The target was a biotin--[biotin carboxyl-carrier protein] ligase from Flavobacteriaceae, or possibly one domain of it: MRIDKLHTIDSTNDYLKRISKEENAEEDIVVWALEQTAGRGQMGTQWQTESGKNLTFSVFRKVKRITINEQFYALMAASLAVKDVLSKLLIKNVRVKWPNDILTDNDKICGILIESVIKGGQLDAMILGVGLNVNQTHWENVPRATSIKSRTGIHFELEEILSLLLKRFHHYVDLLLKGEFNTIKNDYEAHLFKKDKPATFISVGGRQFVGIIKGVSESGKLLLQEENDIVNEYDLKELQLLY

The starting design was a 73-residue minibinder: MKEEIRELLKRIFDEDIDVDVEDDDDGMTTVTFTYKGVKFVLRLPKSIDTLEFIRQHMAPLKKLVDEIEEENK

The predicted pose of the binder on its target:
Amino acid sequence: MRIDKLHTIDSTNDYLKRISKEENAEEDIVVWALEQTAGRGQMGTQWQTESGKNLTFSVFRKVKRITINEQFYALMAASLAVKDVLSKLLIKNVRVKWPNDILTDNDKICGILIESVIKGGQLDAMILGVGLNVNQTHWENVPRATSIKSRTGIHFELEEILSLLLKRFHHYVDLLLKGEFNTIKNDYEAHLFKKDKPATFISVGGRQFVGIIKGVSESGKLLLQEENDIVNEYDLKELQLLY
Amino acid sequence: MKEEIRELLKRIFDEDIDVDVEDDDDGMTTVTFTYKGVKFVLRLPKSIDTLEFIRQHMAPLKKLVDEIEEENK
Repeated sequence: MRIDKLHTIDSTNDYLKRISKEENAEEDIVVWALEQTAGRGQMGTQWQTESGKNLTFSVFRKVKRITINEQFYALMAASLAVKDVLSKLLIKNVRVKWPNDILTDNDKICGILIESVIKGGQLDAMILGVGLNVNQTHWENVPRATSIKSRTGIHFELEEILSLLLKRFHHYVDLLLKGEFNTIKNDYEAHLFKKDKPATFISVGGRQFVGIIKGVSESGKLLLQEENDIVNEYDLKELQLLY
Repeated sequence: MKEEIRELLKRIFDEDIDVDVEDDDDGMTTVTFTYKGVKFVLRLPKSIDTLEFIRQHMAPLKKLVDEIEEENK
């Protein structure tokens, strides 16, 4: 195992992409930085953080037994690892807002970004980026953000939180490598924000509609029931949840 | 700087650490060492005090590696 501690970098995911190419990395690499100058979220969004207050890290892991079609399970595993740590810290109402946001109540506490390394048409490795709000208590123009400190009143050492996350992440990745996909998916679905409840969505065309979240497909699409027995699959780009 | 870094790592990790210290063209300092089979790479701007960065961040990492080593026994 290798641990890279950075003061400042463009993105911890991009750092690992460069290392994986330049060094032909075969071992697990954890990298975290006090500051990202070009931090990225899912679908090209940005992750905003105050330097040194939050945990921003990435994990590079070789994944020879996980296919391209199964890569969303790694995002599920990371989501569950974060949920477990937050629950251990007695943070209440921890939910996963599909696909990659971790909420407490209605407020975002964590974002997760997964990127794949493909060799010969096969999944060779995954780069998992995690942004977890730990000690920050103020955000400009970022609605519905919160942190561990905001919820507990306690300042935490970032390395302690990282240690807890790595232990839980390794646990869930080991389940995936053993083929325990249904265990991961069932637990992820049990923690989905608005699961089995009427919720309002906006489609790409601006039409509002009501649907009931039933789960996720194996590829990570949202399963939404809109009429009696009709369940449709949606990509992230196709709708927005109102809440 | 290298010898000072080595002495600081020895105090934190409670053993002799063979350390490599390199400066690059981007104004960054890289410190590389191994402890109990875990490779560490620290990378920071030259404007940041390297010794203070090590003092702030390496003791919790020692604890992490020691816990991993203990679990593997």

The site combined the target's N-terminal strand, R2 to L6, flanked by M1 and H7, with a neighbouring patch formed by W32, L34 and a helix bearing E159, S163 and K167. The binder's third strand, including residues 38 to 45, paired with the target strand through backbone hydrogen bonds. Its second helix, including residues 53 to 71, lay across the patch.

Every structure and binding outcome described here was computed rather than measured. Each step made swaps in the parent, the best design so far, and was judged against it.

The first step made V38->L + K39->W + I48->L + H57->D, and the binder showed a large loss of predicted affinity. No reliable pose emerged. In the parent, V38 and K39 had met the start of the target strand, I48 had touched target H7, and H57 had hydrogen-bonded to target E159. An aspartate near that glutamate might be repelled, but the swaps could not be judged separately.

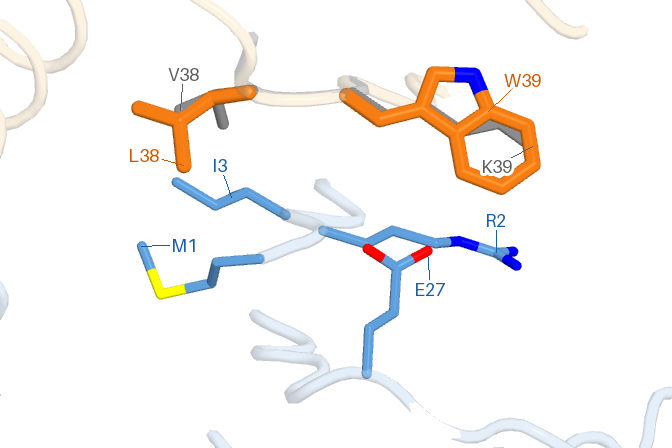
K39->W and V38->L beside target M1, R2, I3 and E27, with old side chains gray, new ones orange and target residues blue. Each close-up shows one of several predicted models, with close polar atoms joined by dashes; only those that persist from model to model count as bonds in the text.

The predicted effect of K39->M + R43->F + L44->V + E67->K was much weaker binding. The model could not place this variant with confidence. K39 and R43 had both paired with the target's backbone, while L44 had only grazed target H7. The swap at 67 put a positive charge where a salt bridge to target K167 had been, one possible cause among several.

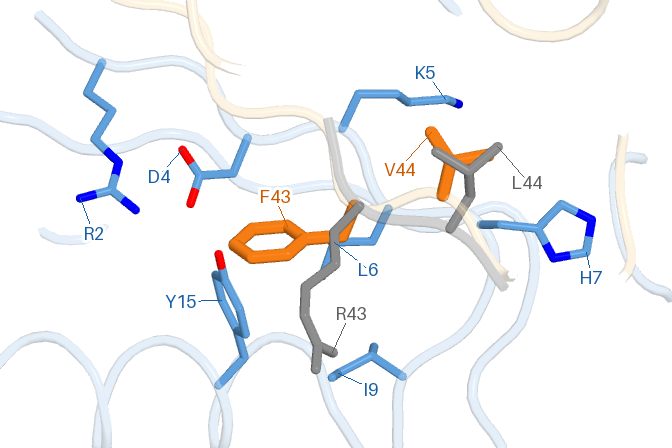
R43->F and L44->V near target K5, L6, H7 and Y15, with the variant laid onto the parent's pose.

The E67->T variant's predicted grip was about as tight as before. The short, neutral threonine gave up the salt bridge to target K167 and made no lasting contact in its place. The bridge therefore seemed to contribute little, as is common for charge pairs exposed to water. The parent was kept.

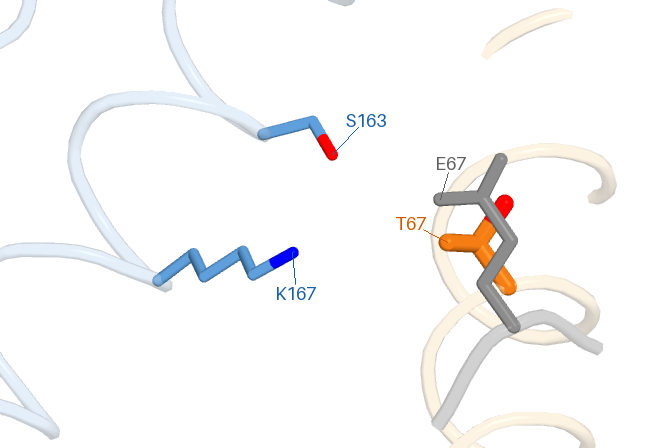
E67->T near target S163 and K167.

Introduced into the parent, E71->D produced no net change in computed binding. Glutamate at this position, late in the binder's helix, had only brushed target K167, and the shorter aspartate did the same. The swap was not kept.

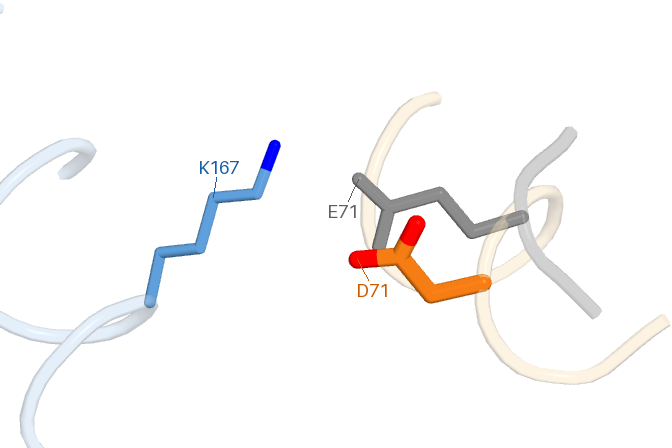
E71->D near target K167.

Compared with the parent, the binder carrying L42->F + M58->R lost much of its predicted affinity. Its pose was uncertain. L42 had rested against target K5, with M58 just in reach of the same lysine. A rigid ring may have crowded that spot, or arginine may have brought like charges together.

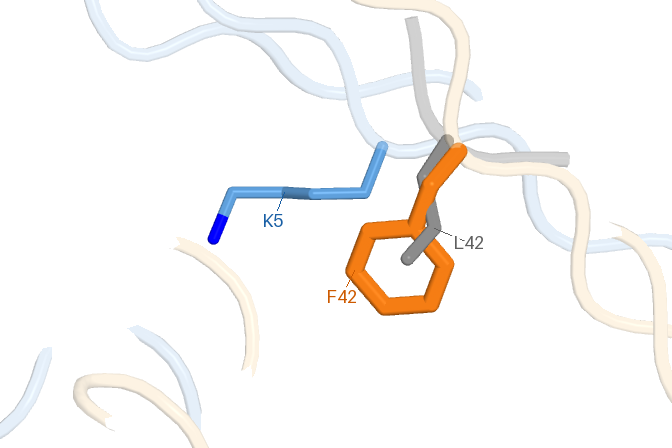
L42->F near target K5.

With V38->L + P45->N, binding was expected to get much weaker. No dependable complex was found. V38 had lain against target M1 and I3, and P45 against target H7, so both ends of the strand pairing changed at once. Both variants containing L38 had now fared badly, although it was never tested alone.

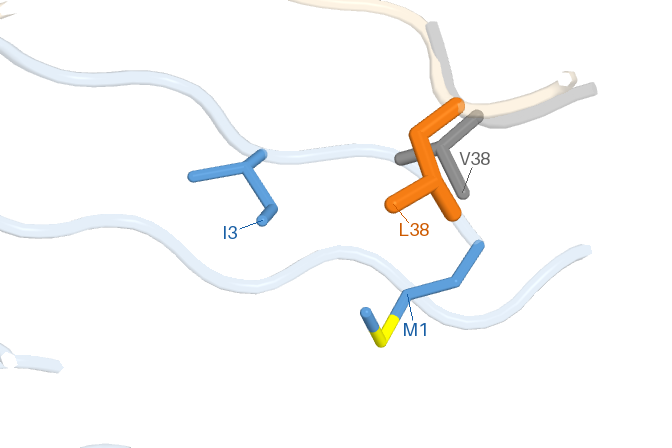
V38->L beside target M1 and I3.

The F40->M variant's modelled grip was tighter than before. Methionine sat against target I3, just as phenylalanine had, so the contacts did not explain the gain. A slimmer, more flexible hydrophobic side chain may have fitted more easily between the paired strands and the binder's helix. This variant became the parent.

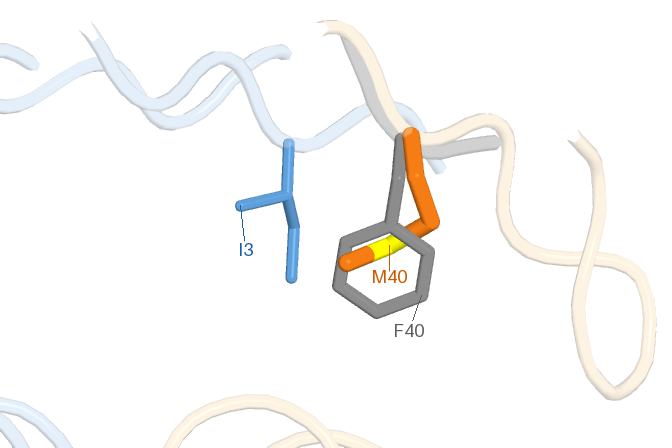
F40->M beside target I3.

Introducing K39->E + M40->I + K46->E + E71->Q produced a large predicted gain in binding. E39 kept the backbone bonds to target M1 and I3, trading a like-charge neighbour, target R2, for another, target E27. I40 touched target I3 only lightly, and position 46 made no stable contact before or after. Q71 still leaned on target K167, without the salt bridge that E71 had formed in this parent.

Elsewhere, binder V41 gained contact with target R2. Binder R43 lost its backbone bonds to target K5 and H7, came near target R2 and hydrogen-bonded to target Y15, while binder P45 left H7. Isoleucine's preference for strands may have helped, but no swap could be credited individually. All were carried forward.

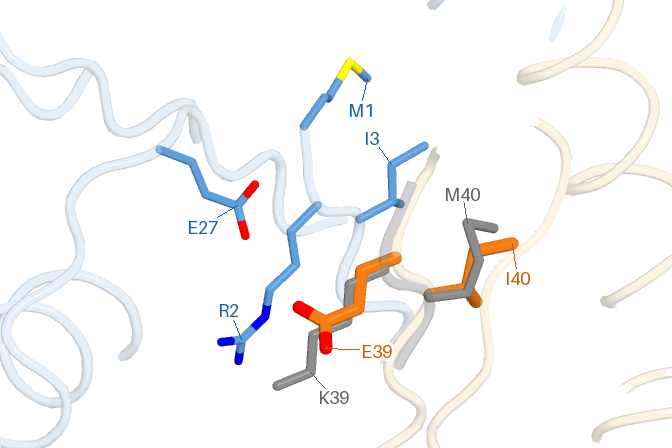
K39->E and M40->I near target M1, R2, I3 and E27.

Relative to this new parent, the binder with H57->Q + L64->Y showed a steep drop in predicted affinity. Q57 kept its contacts with target K5 and L34 and added a hydrogen bond to K5. Y64 still met target L162 and S163 and reached I3 and L166, but lost W32, which leucine had touched. Binder R43 left target Y15 and regained its backbone bonds. Tyrosine may have been too bulky for the patch, and the added contacts did not translate into a better design.

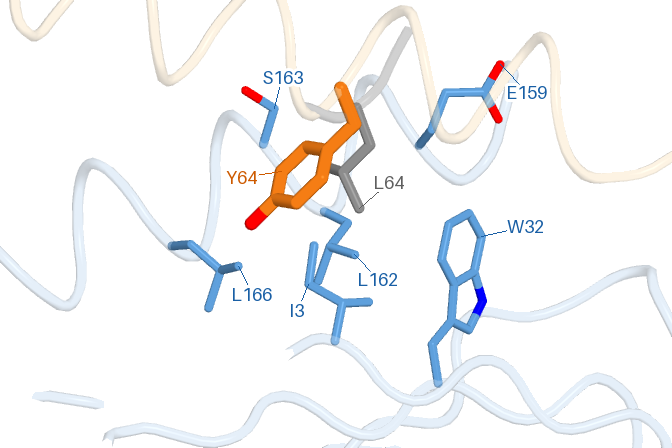
L64->Y among target I3, W32, E159, L162, S163 and L166.

The predicted effect of E39->K + E67->A was stronger binding. K39 preserved the backbone pairing, though it again lay near the positive target R2. A67 gave up glutamate's hydrogen bond to target S163, and binder R43 lost its polar links to target Y15 and E23, along with its closeness to R2. These contacts offered no clear explanation. Alanine may have steadied the helix, or lysine may have suited nearby target E27. Both swaps entered the parent, which suggested that E39 had not been essential to the earlier gain.

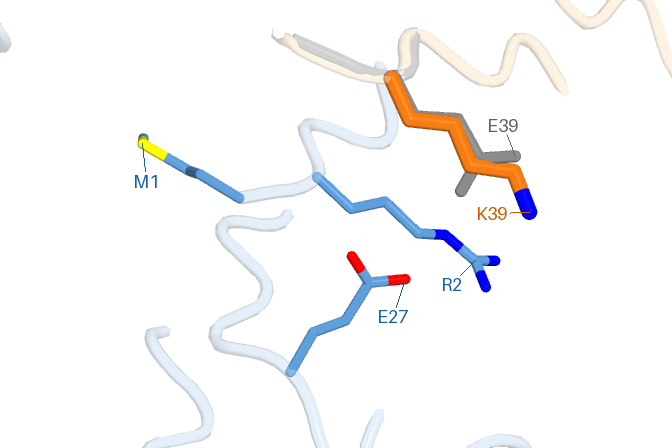
E39->K near target M1, R2 and E27.

The R43->W variant's computed grip was far looser than before. Tryptophan kept arginine's contacts with target L6 and Y15 and added I9. Meanwhile, in the helix, binder L61 lost target W32 and binder L64 gained target E159. The broad ring may have nudged the binder out of its seat, although the loss of arginine's charge could also have mattered.

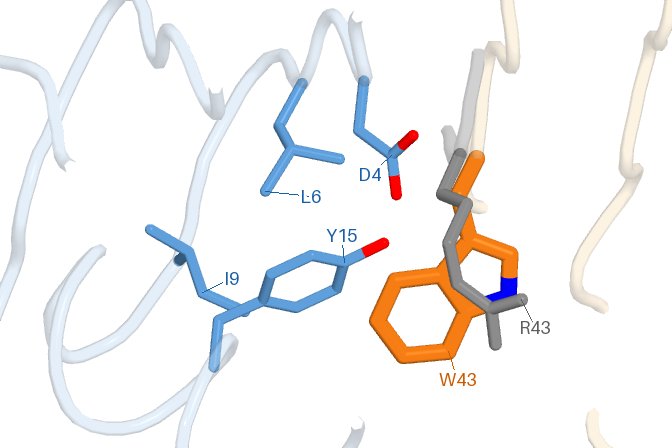
R43->W near target D4, L6, I9 and Y15.

Placed in the parent, K39->R + I40->V + L44->F + K63->E produced a large loss in modelled binding. R39 added a salt bridge to target E27. Positions 40 and 44 remained marginal contacts, and E63 lost lysine's slight touch on target E159, which it might have repelled. Binder Q71 lost its hydrogen bond to the backbone of target S163. As in the Y64 variant, R43 left Y15 and recovered its backbone bonds, so longer strand pairing was no guarantee of improvement.

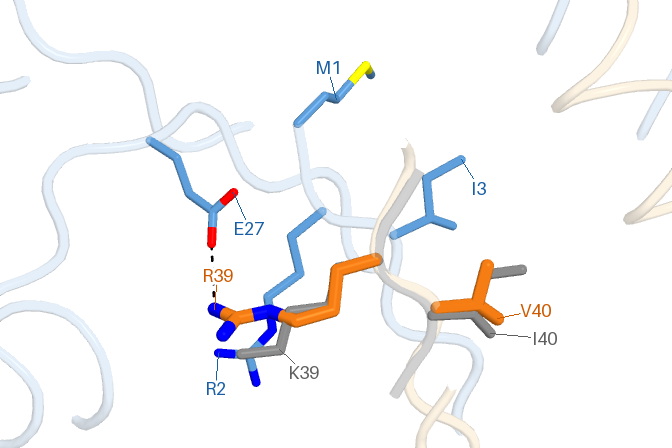
K39->R and I40->V near target M1, R2, I3 and E27.

Against the parent, the binder carrying M58->F showed a loss of predicted affinity. Methionine had been resting on target K5, which phenylalanine hardly reached. Binder L42 also lost K5 and L61 lost target W32, although binder F53 and K63 gained contacts with target L34 and E159, respectively. The stiff ring probably disturbed the packing around the lysine's long hydrocarbon stem.

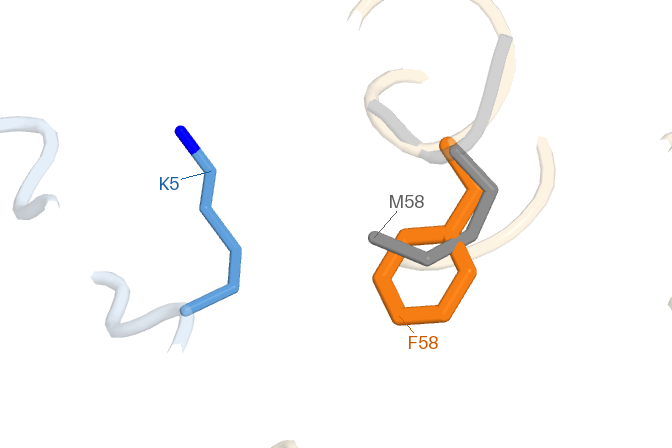
M58->F near target K5.

For K39->Y + L42->M + P60->V + K63->E, the prediction was much weaker binding. Y39 kept the backbone bonds and removed the like-charge pairing with target R2, and V60 touched target E159 as proline had. However, M42 drew back from target K5, E63 made no persistent contact, and binder L64 lost target W32. This was another poor result involving E63, though its own share remained unknown.

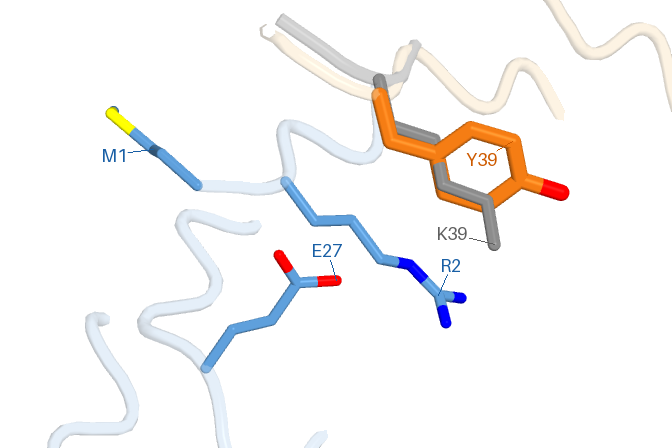
K39->Y near target M1, R2 and E27.

The L64->K variant's predicted grip was far looser than before. Leucine had nestled against target W32, L162 and S163, and with lysine there was no trustworthy pose. Burying a charge in a largely hydrophobic patch is costly, which plausibly explained this single-swap result.

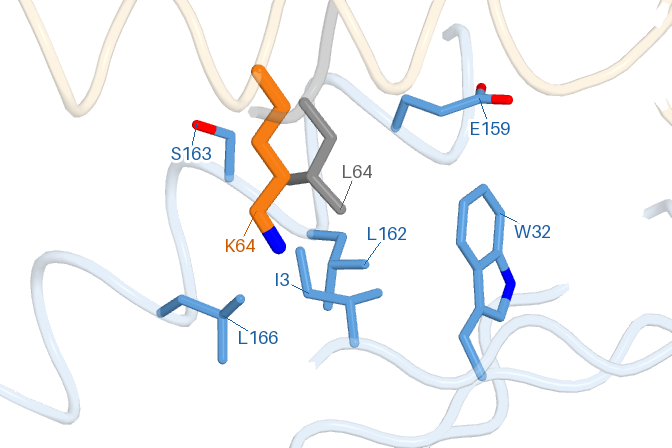
L64->K among target I3, W32, E159, L162, S163 and L166.

Introduced together, I40->F + F53->Q + H57->K + I68->W produced a large loss in computed binding. The variant had no well-defined pose. Q53 removed a ring that had covered target K5, L6 and H7, and K57 put a positive charge where histidine had touched K5 and L34. F40 and W68 added bulk at positions near target I3 and M1. Any of these could have contributed.

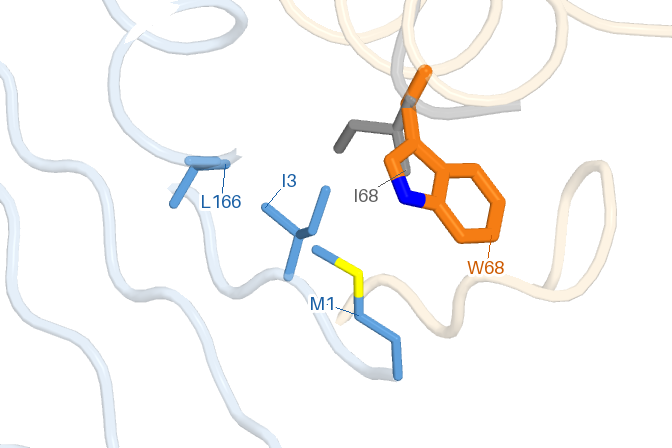
I68->W near target M1, I3 and L166, with the variant laid onto the parent's pose.

Compared with the parent, the binder carrying K39->Q + V41->W + M58->D + P60->Y showed a large loss of predicted affinity. The model again failed to settle on a pose. K39 and V41 had supplied the backbone pairing, with valine also touching target R2 and D4. M58 had lain against target K5, and P60 against target E159. Large rings at 41 and 60, or a charge at 58, may have disrupted these close fits.

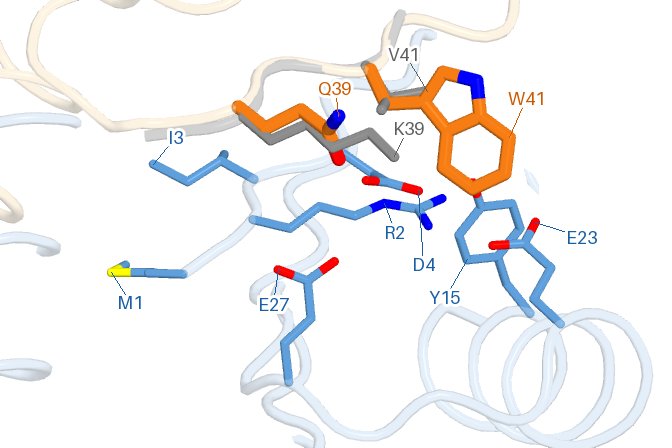
V41->W and K39->Q near target M1, R2, I3, D4, Y15, E23 and E27, with the variant laid onto the parent's pose.

The best design overall was thus the parent formed by E39->K + E67->A. It differed from the start by F40->I + K46->E + E67->A + E71->Q, had a confidently modelled interface and was predicted to bind far better: MKEEIRELLKRIFDEDIDVDVEDDDDGMTTVTFTYKGVKIVLRLPESIDTLEFIRQHMAPLKKLVDAIEEQNK

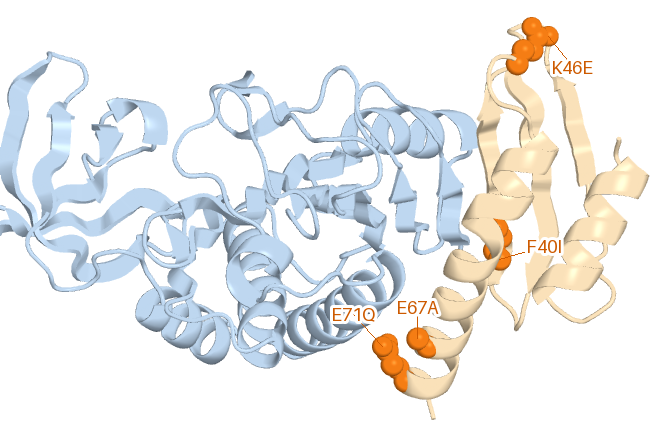
The whole final complex, with the target pale blue, the binder pale orange and side chains that differ from the start as orange spheres.

For this target, the predictions favor a binder strand that pairs with target M1, I3 and K5 through the backbone at positions 39 and 41. Lysine or glutamate was workable at 39, with compact valines retained at 38 and 41. At 40 they favor an aliphatic side chain: methionine improved on phenylalanine, and the best design held isoleucine. At 43 they favor arginine over tryptophan against target L6 and Y15.

They also favor keeping binder L42, F53, H57 and M58 around target K5, and the leucines at 61 and 64 against target W32. Of these, only 58 and 64 were tested alone, and they support flexible methionine and uncharged leucine, respectively. The late part of the helix needed no salt bridge to target K167, and neutral A67 and Q71 served well. The predictions argue most directly against bulky rings at 43 and 58 and a positive charge at 64, and more tentatively against leucine at 38, glutamate at 63 and tyrosine at 64.